The site on this ABM domain-containing protein poses a mixed chemical problem. Aromatic and aliphatic side chains from its strands and helices lie beside charged residues and a loop rich in glycine and proline. A binder has to cover the nonpolar surface while accommodating the polar groups around it.

Target sequence: MAKFVQIIEYTTTKEKRAEMDKLTDEWLAATEGKRTAGRAVSTSDRDKPNTYVDIIEFPSYDDAMKNNDMPETSEFAKKAGELSDGPPIFRNLDVMRTDED

Starting minibinder, 92 residues: MKEEAIALLDGLIATYKSLRDRGEPAEQNLAVVRRLREMVAADPGASNKDFANKLEEASWELFWIAARLPGIPEVDELLERFKDVIRRLDAA

Backbone model:
Amino acid sequence: MAKFVQIIEYTTTKEKRAEMDKLTDEWLAATEGKRTAGRAVSTSDRDKPNTYVDIIEFPSYDDAMKNNDMPETSEFAKKAGELSDGPPIFRNLDVMRTDED
Amino acid sequence: MKEEAIALLDGLIATYKSLRDRGEPAEQNLAVVRRLREMVAADPGASNKDFANKLEEASWELFWIAARLPGIPEVDELLERFKDVIRRLDAA
Repeated sequence: MAKFVQIIEYTTTKEKRAEMDKLTDEWLAATEGKRTAGRAVSTSDRDKPNTYVDIIEFPSYDDAMKNNDMPETSEFAKKAGELSDGPPIFRNLDVMRTDED
Repeated sequence: MKEEAIALLDGLIATYKSLRDRGEPAEQNLAVVRRLREMVAADPGASNKDFANKLEEASWELFWIAARLPGIPEVDELLERFKDVIRRLDAA
């Protein structure tokens, strides 16, 4: 159980969601070689309009908190907050089991 | 340092309550800070590192929701002091 997953659910418009992609590209470039985030999947909820869910893997909870502490991540959070229509929902999840093919 | 972190979260709660009472759309921000306060207060804090991580969890959400109501100097000041508590816990 070495992995940690953060879920971020937020609401925004389709247009602002496209701006979130640009913020993500900027963060990836700024944090290359420094970040602790691994695989990330950005999704749109099929059942809730204007609702998006990001699923981010980290090696550990400690690594996720190091990633949060980075100045580039704080800047991302500020800009993402400006693009959001309501407060996000965060889930901080310890991986209990992984099954892969 | 738990007491200091709680006092800062209480300061944010008071600020957002005042803004809501004056008609600003602060209800959602207030709800988030109240939940984070409970999370921090309930944390057993097995070590300074564990508690610093809990505060970093909270700070990530706080920056996001603060950006929804920007330009409030007291909020900016309280958030800076909150990060300073984290830095001091990491140094200890």

All structures and binding outcomes here are computed predictions, not measurements. The starting binder meets the target mainly through helix 3, with additional contacts from helices 2 and 4. Each design makes substitutions in the baseline, meaning the best binder so far.

## Design 1: E56L and R68T

Both substitutions are on helix 3. Binder E56 lies against target M65, N68 and D69, hydrogen bonding to the D69 backbone despite their shared negative charge, while binder R68 rests on target G86 and P87. The predicted binding call is a large loss. No reliable pose emerges, and the two effects cannot be separated.

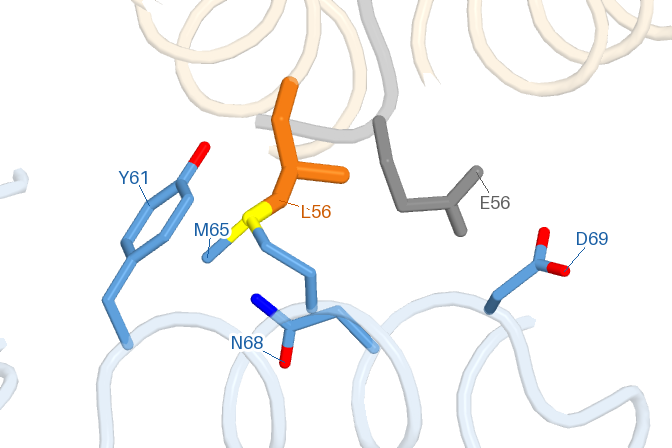
E56L beside target Y61, M65, N68 and D69, with the old side chain gray, the new one orange and target residues blue. In every panel, a dashed line is a polar contact in that particular model; a bond that most other predictions lack is treated as absent in the text.

## Design 2: E61H and W64T

On helix 3, E61 touches target F90. Binder W64 sits among target I8, Y10, M20, A80, G81, P88 and F90 and hydrogen bonds to S84. Modelled engagement of the target wanes, and the binder's placement becomes uncertain. Losing the broad indole surface is a plausible cause, although E61H may contribute.

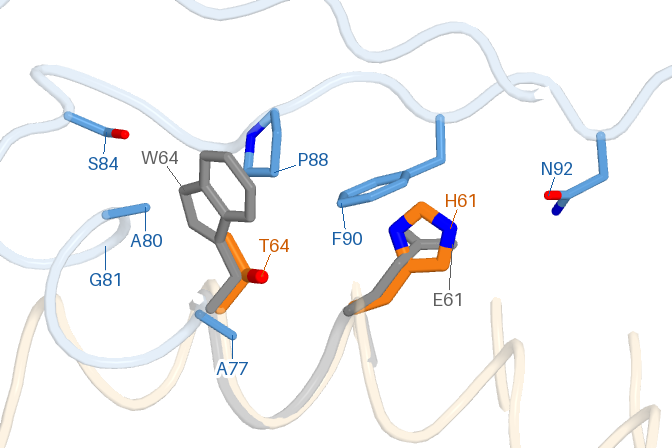
W64T and E61H with target A77, A80, G81, S84, P88, F90 and N92.

## Design 3: Q28L and K49R

Q28, on helix 2, touches target P87, and K49, on helix 3, forms a salt bridge with target D62. In this variant, the predicted bond with the target is weaker than in the baseline. L28 still meets target P87, but binder V32 no longer does, and R49 only grazes target D62 and K66. The missing salt bridge may matter, though neither substitution is tested alone.

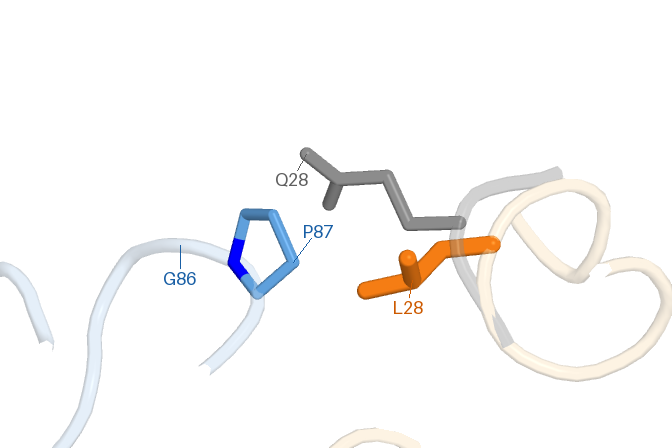
Q28L beside target G86 and P87.

## Design 4: W60F

W60, in the middle of helix 3, hydrogen bonds to target Q6 and nestles among I8, N68, T73, F76, A77 and F90. The variant's engagement with the target is expected to intensify. F60 keeps most of that packing, without target F76 or the hydrogen bond. A smaller, wholly nonpolar ring may fit this pocket more easily. W60F joins the baseline.

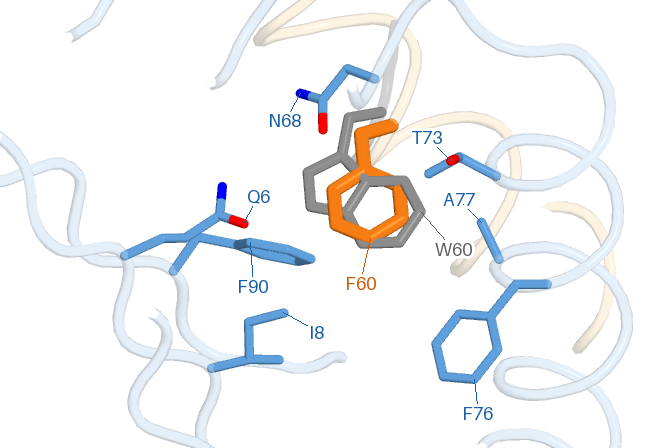
W60F among target Q6, I8, N68, T73, F76, A77 and F90.

## Design 5: R68Y

Binder R68 lies along the target loop at G86 and P87. The modelled interaction loses strength against the baseline. Y68 contacts target G81 and G86 and hydrogen bonds to S84 and the G86 backbone, but binder I65 leaves target P87 and binder A67 leaves target K78. The rigid ring may make its bonds at the expense of neighbouring packing.

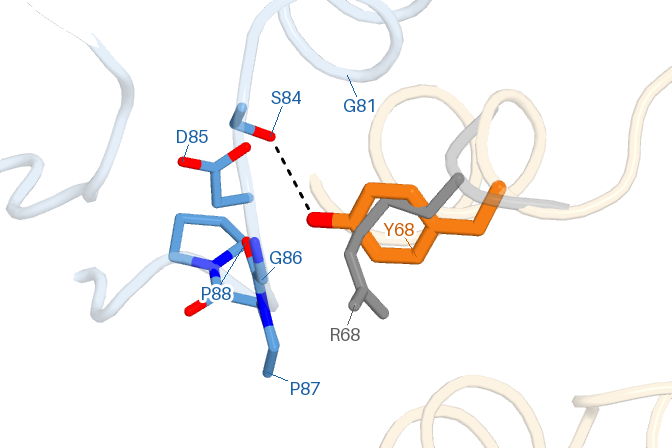
R68Y with target G81 and S84 through P88.

## Design 6: E57R and F60Y

E57, on helix 3, hydrogen bonds to target Y61 and N92 and touches M65. Binder F60 occupies the pocket around target I8 and F90. With both substitutions, the complex is predicted to form far less readily. The binder adopts another pose, with R57 lacking a stable partner and Y60 lying against target G81 and S84 through P87. The reversed charge, the added hydroxyl or both may disfavor the earlier arrangement.

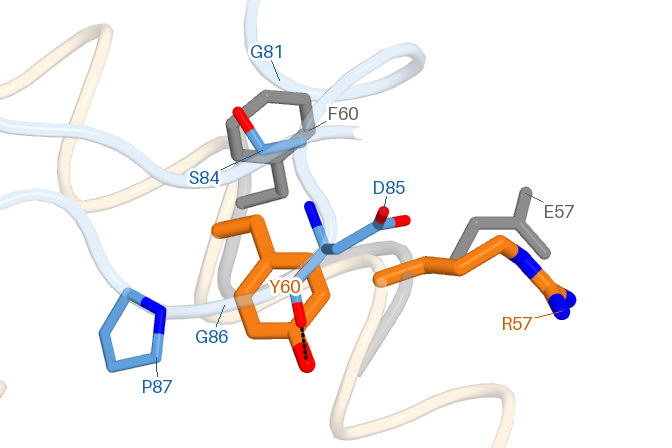
F60Y and E57R with target G81, S84, D85, G86 and P87.

## Design 7: E57D and F63R

Binder E57 reaches target Y61, M65 and N92, while F63, further along helix 3, touches target S74 in this baseline. The computed binding call is a large loss. One substitution shortens an acid and the other swaps a ring for a charge, but without a dependable pose the cause stays open.

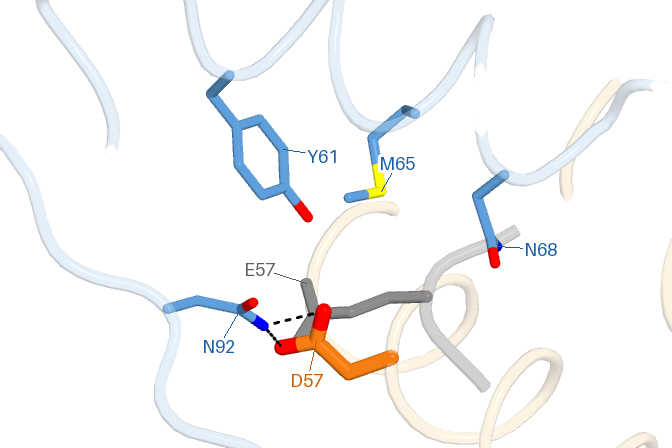
E57D beside target Y61, M65, N68 and N92.

## Design 8: N53I

N53, on helix 3, rests against target Y61 and M65, hydrogen bonding to D62 and, through its own backbone, to Y61. Predicted engagement wanes sharply, leaving no well-defined complex. Isoleucine has no side-chain donor for target D62, which suggests that the polar amide matters here.

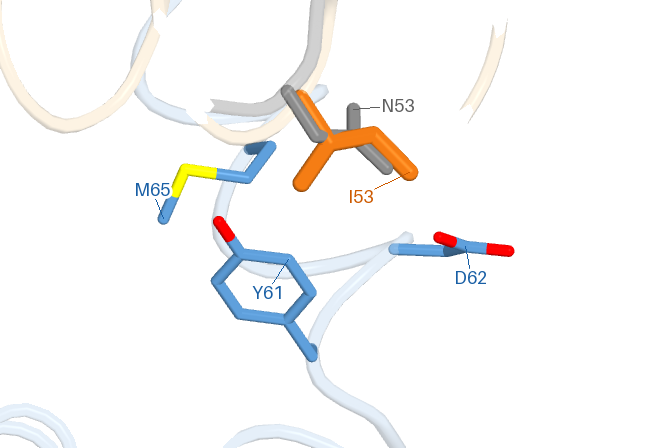
N53I beside target Y61, D62 and M65.

## Design 9: E57W and E61W

Binder E57 hydrogen bonds to target Y61 and N92, and binder E61 leans on target F90. With two tryptophans, the modelled bond with the target is far weaker than in the baseline. W57 contacts target M65, F90 and N92, and W61 contacts target P88 and F90. The hydrogen bonds from position 57 vanish, and binder N53 and E56 each lose one too, so the added bulk probably disturbs the polar contacts nearby.

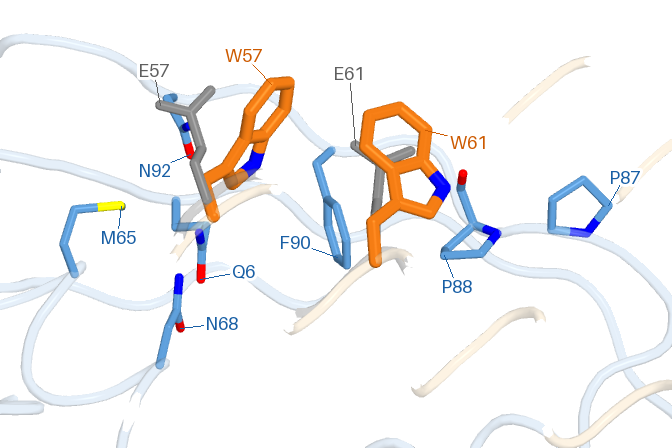
E57W and E61W with target Q6, M65, N68, P87, P88, F90 and N92.

## Design 10: A67L

A67, on helix 3, faces a target helix at K78, G81 and E82. The variant's engagement is expected to fade. L67 retains only target K78, and although some contacts appear elsewhere, binder E56 loses target N68 and binder F60 loses target I8. Leucine may be too large for the gap between the helices.

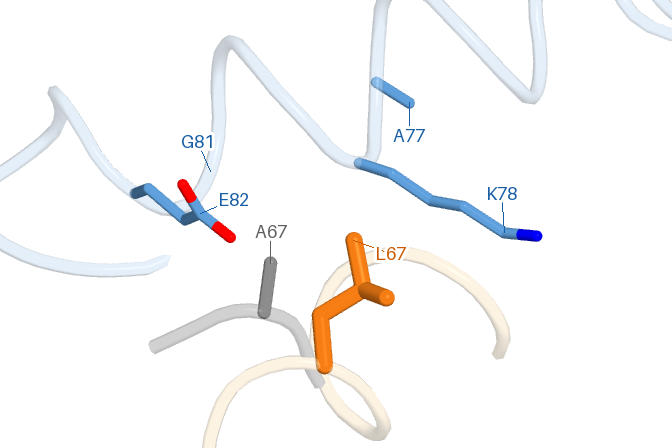
A67L facing target A77, K78, G81 and E82.

## Design 11: A67E

The same alanine, next to target K78, G81 and E82, now becomes an acid. The predicted interaction loses much of the baseline's strength, and no pose is trustworthy. Glutamate could in principle pair with target K78, but crowding and repulsion from E82 may outweigh that.

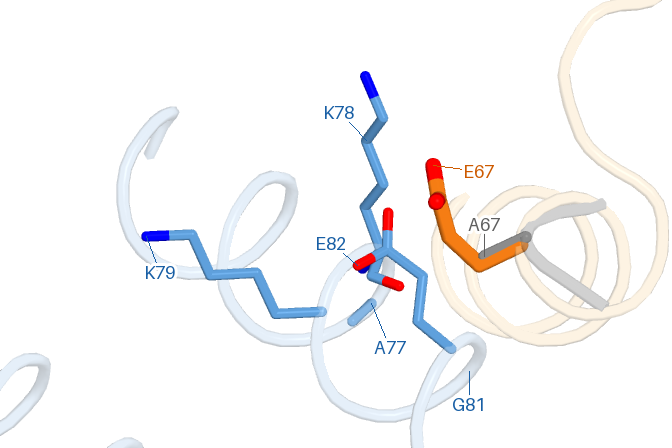
A67E facing target A77, K78, K79, G81 and E82.

## Design 12: R68Q

Binder R68, which covers target G86 and P87, becomes a shorter, neutral amide. Upon R68Q, the complex is predicted to form far less readily, and its geometry is unresolved. Taken with R68Y, this suggests that arginine's reach or charge is useful, perhaps because target D85 is nearby, though the baseline shows no salt bridge there.

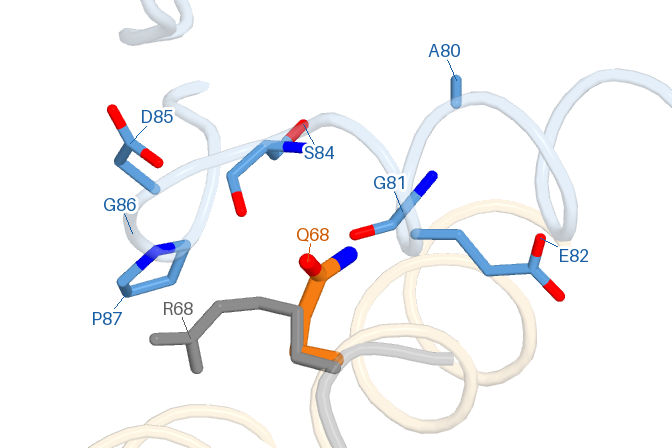
R68Q with target A80, G81, E82 and S84 through P87.

## Design 13: K54I

K54, on helix 3, only brushes target Y61. The predicted binding call for K54I is a large loss, with no settled placement of the binder. So faint a contact does not explain the result.

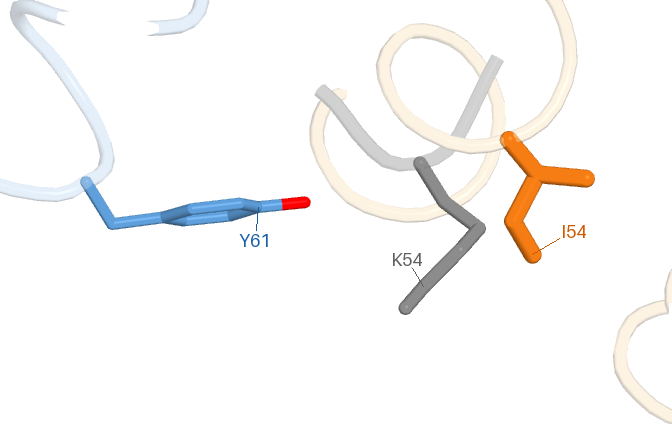
K54I near target Y61.

## Design 14: E61G

This substitution removes the side chain that binder E61 lays against target F90. Computed engagement falls steeply. The binder sits in a different pose, where G61 makes only glancing contact with target A77 and K78. Lost packing and glycine's tendency to loosen a helix are both possible causes.

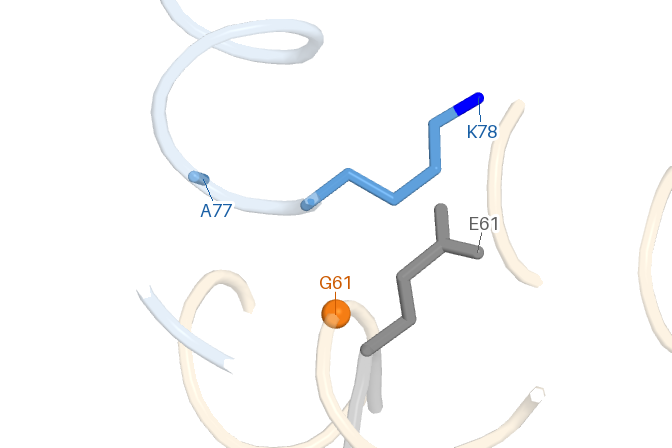
E61G with target A77 and K78.

## Design 15: E56K

Binder E56 touches target M65, N68 and D69, with its carboxylate close to that of D69. In the E56K variant, the predicted bond with the target is far stronger than in the baseline. K56 lies against target M65 and D69, and its backbone hydrogen bonds to N68. Binder F60 also gains target Q6 and F76. Replacing repulsion with a complementary charge is the likely benefit, even without a modelled salt bridge from K56. The baseline now carries W60F and E56K.

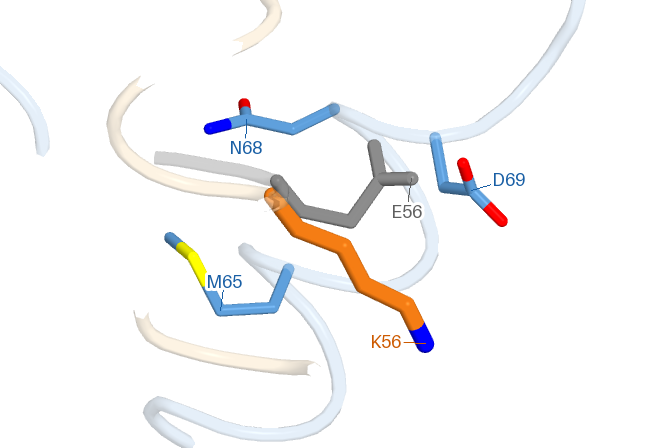
E56K beside target M65, N68 and D69.

## Design 16: E57S

In the new baseline, E57 hydrogen bonds to target Y61 and contacts Y61, M65 and N92. The variant's engagement is expected to remain about steady. S57 touches target M65 and hydrogen bonds to N92, so a small polar residue apparently suffices. The baseline keeps E57.

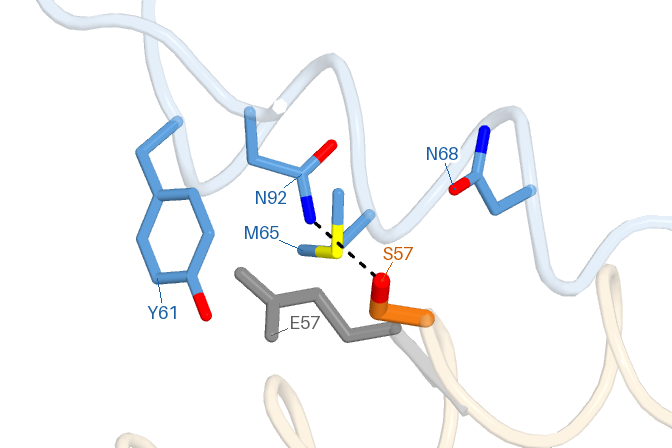
E57S beside target Y61, M65, N68 and N92.

## Design 17: E61D

Binder E61, against target F90, is shortened by one methylene and keeps its charge. The modelled interaction loses strength against the baseline. D61 still touches target F90, so the contacts offer no clear explanation. Aspartate, like glycine, favors helices less than glutamate does, which could account for both results.

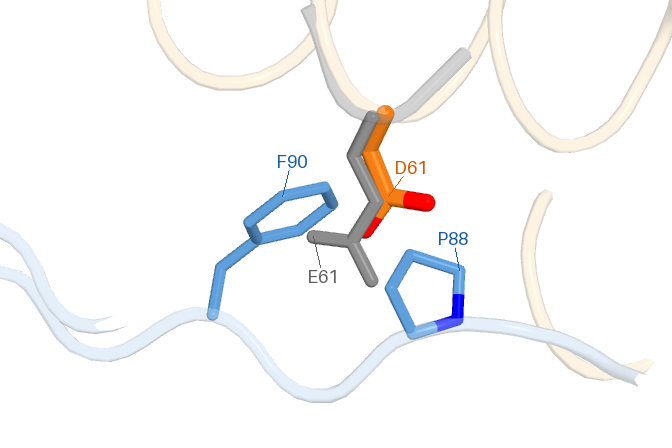
E61D beside target P88 and F90.

## Design 18: F60L

Binder F60 is now surrounded by target Q6, I8, N68, T73, F76, A77 and F90. Upon F60L, the complex is predicted to form about as readily. L60 keeps only target N68 and F90, which suggests that a medium-sized hydrophobic group serves without being aromatic or touching the whole pocket. F60 stays in the baseline.

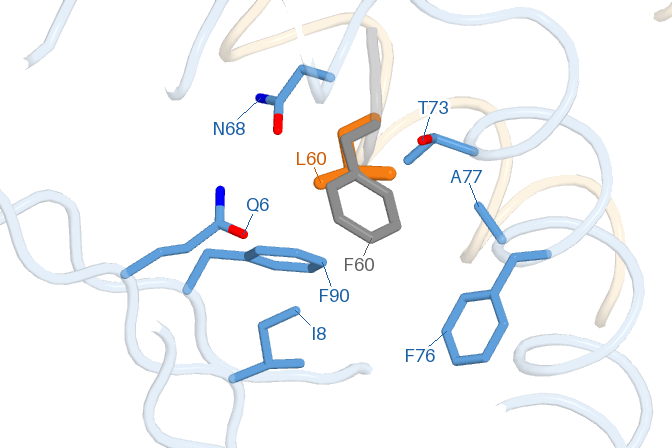
F60L among target Q6, I8, N68, T73, F76, A77 and F90.

## Design 19: L55A and A67G

On helix 3, L55 has no lasting contact with the target, while A67 touches target K78 and G81. The predicted binding call for the pair is a gain. A55 also has no stable partner, but G67 forms a hydrogen bond with target E82, backbone to backbone. Binder W64 gains target M20, and binder R68 gains target S84. A salt bridge forms between binder D76 and target K78, while the one between binder K83 and target D69 is lost. Removing the methyl group may let the helices approach more closely, although L55A could also contribute. Both substitutions are kept.

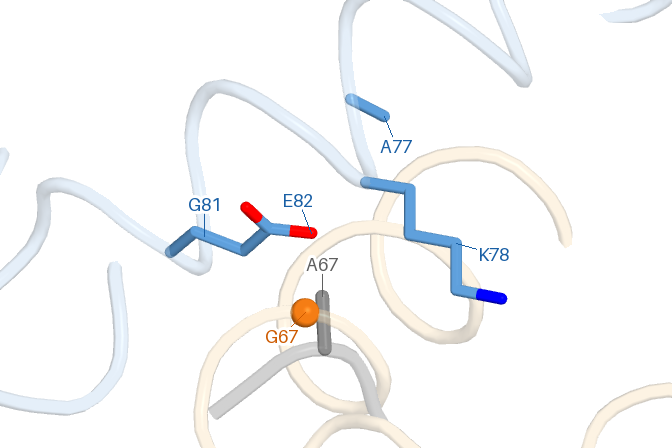
A67G facing target A77, K78, G81 and E82.

## What the target asks of a binder

The best design overall carries L55A, E56K, W60F and A67G. It is predicted to bind far better than the start, and its interface is modelled with confidence.

Final sequence: MKEEAIALLDGLIATYKSLRDRGEPAEQNLAVVRRLREMVAADPGASNKDFANKAKEASFELFWIAGRLPGIPEVDELLERFKDVIRRLDAA

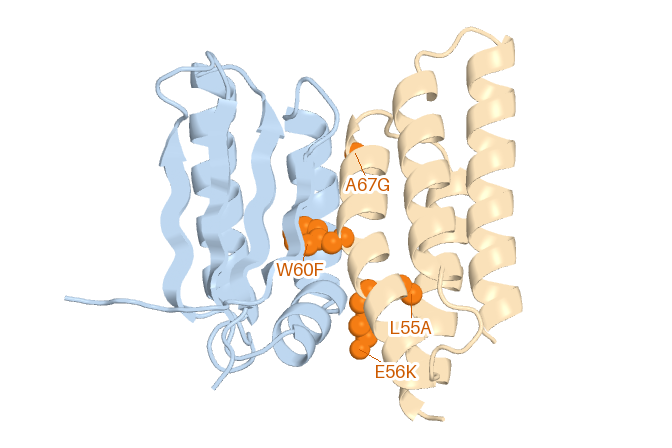
The whole final complex, with the target pale blue, the binder pale orange and side chains that differ from the start as orange spheres.

The predictions favor an interface carried by helix 3, with a hydrophobic centre at binder positions 60 and 64. At 60, phenylalanine does better than tryptophan, and leucine does about as well as phenylalanine. W64 spans the nonpolar surface around target I8, Y10, M20 and F90, though its contribution is never isolated. Binder position 67 should stay small, as alanine or, alongside L55A, glycine.

Around that centre, the models favor lysine at binder position 56 opposite target D69, and N53 as a hydrogen bond partner for target D62, probably supported by binder K49. Binder position 57 accepts glutamate or serine. The binder's E61 and R68 outperform every replacement tried, and K54 is worth keeping despite its minimal contact.

The predictions argue against an acid at binder position 56, leucine or glutamate at 67, isoleucine at 53 or 54, glycine or aspartate at 61, tyrosine or glutamine at 68, and paired tryptophans at 57 and 61.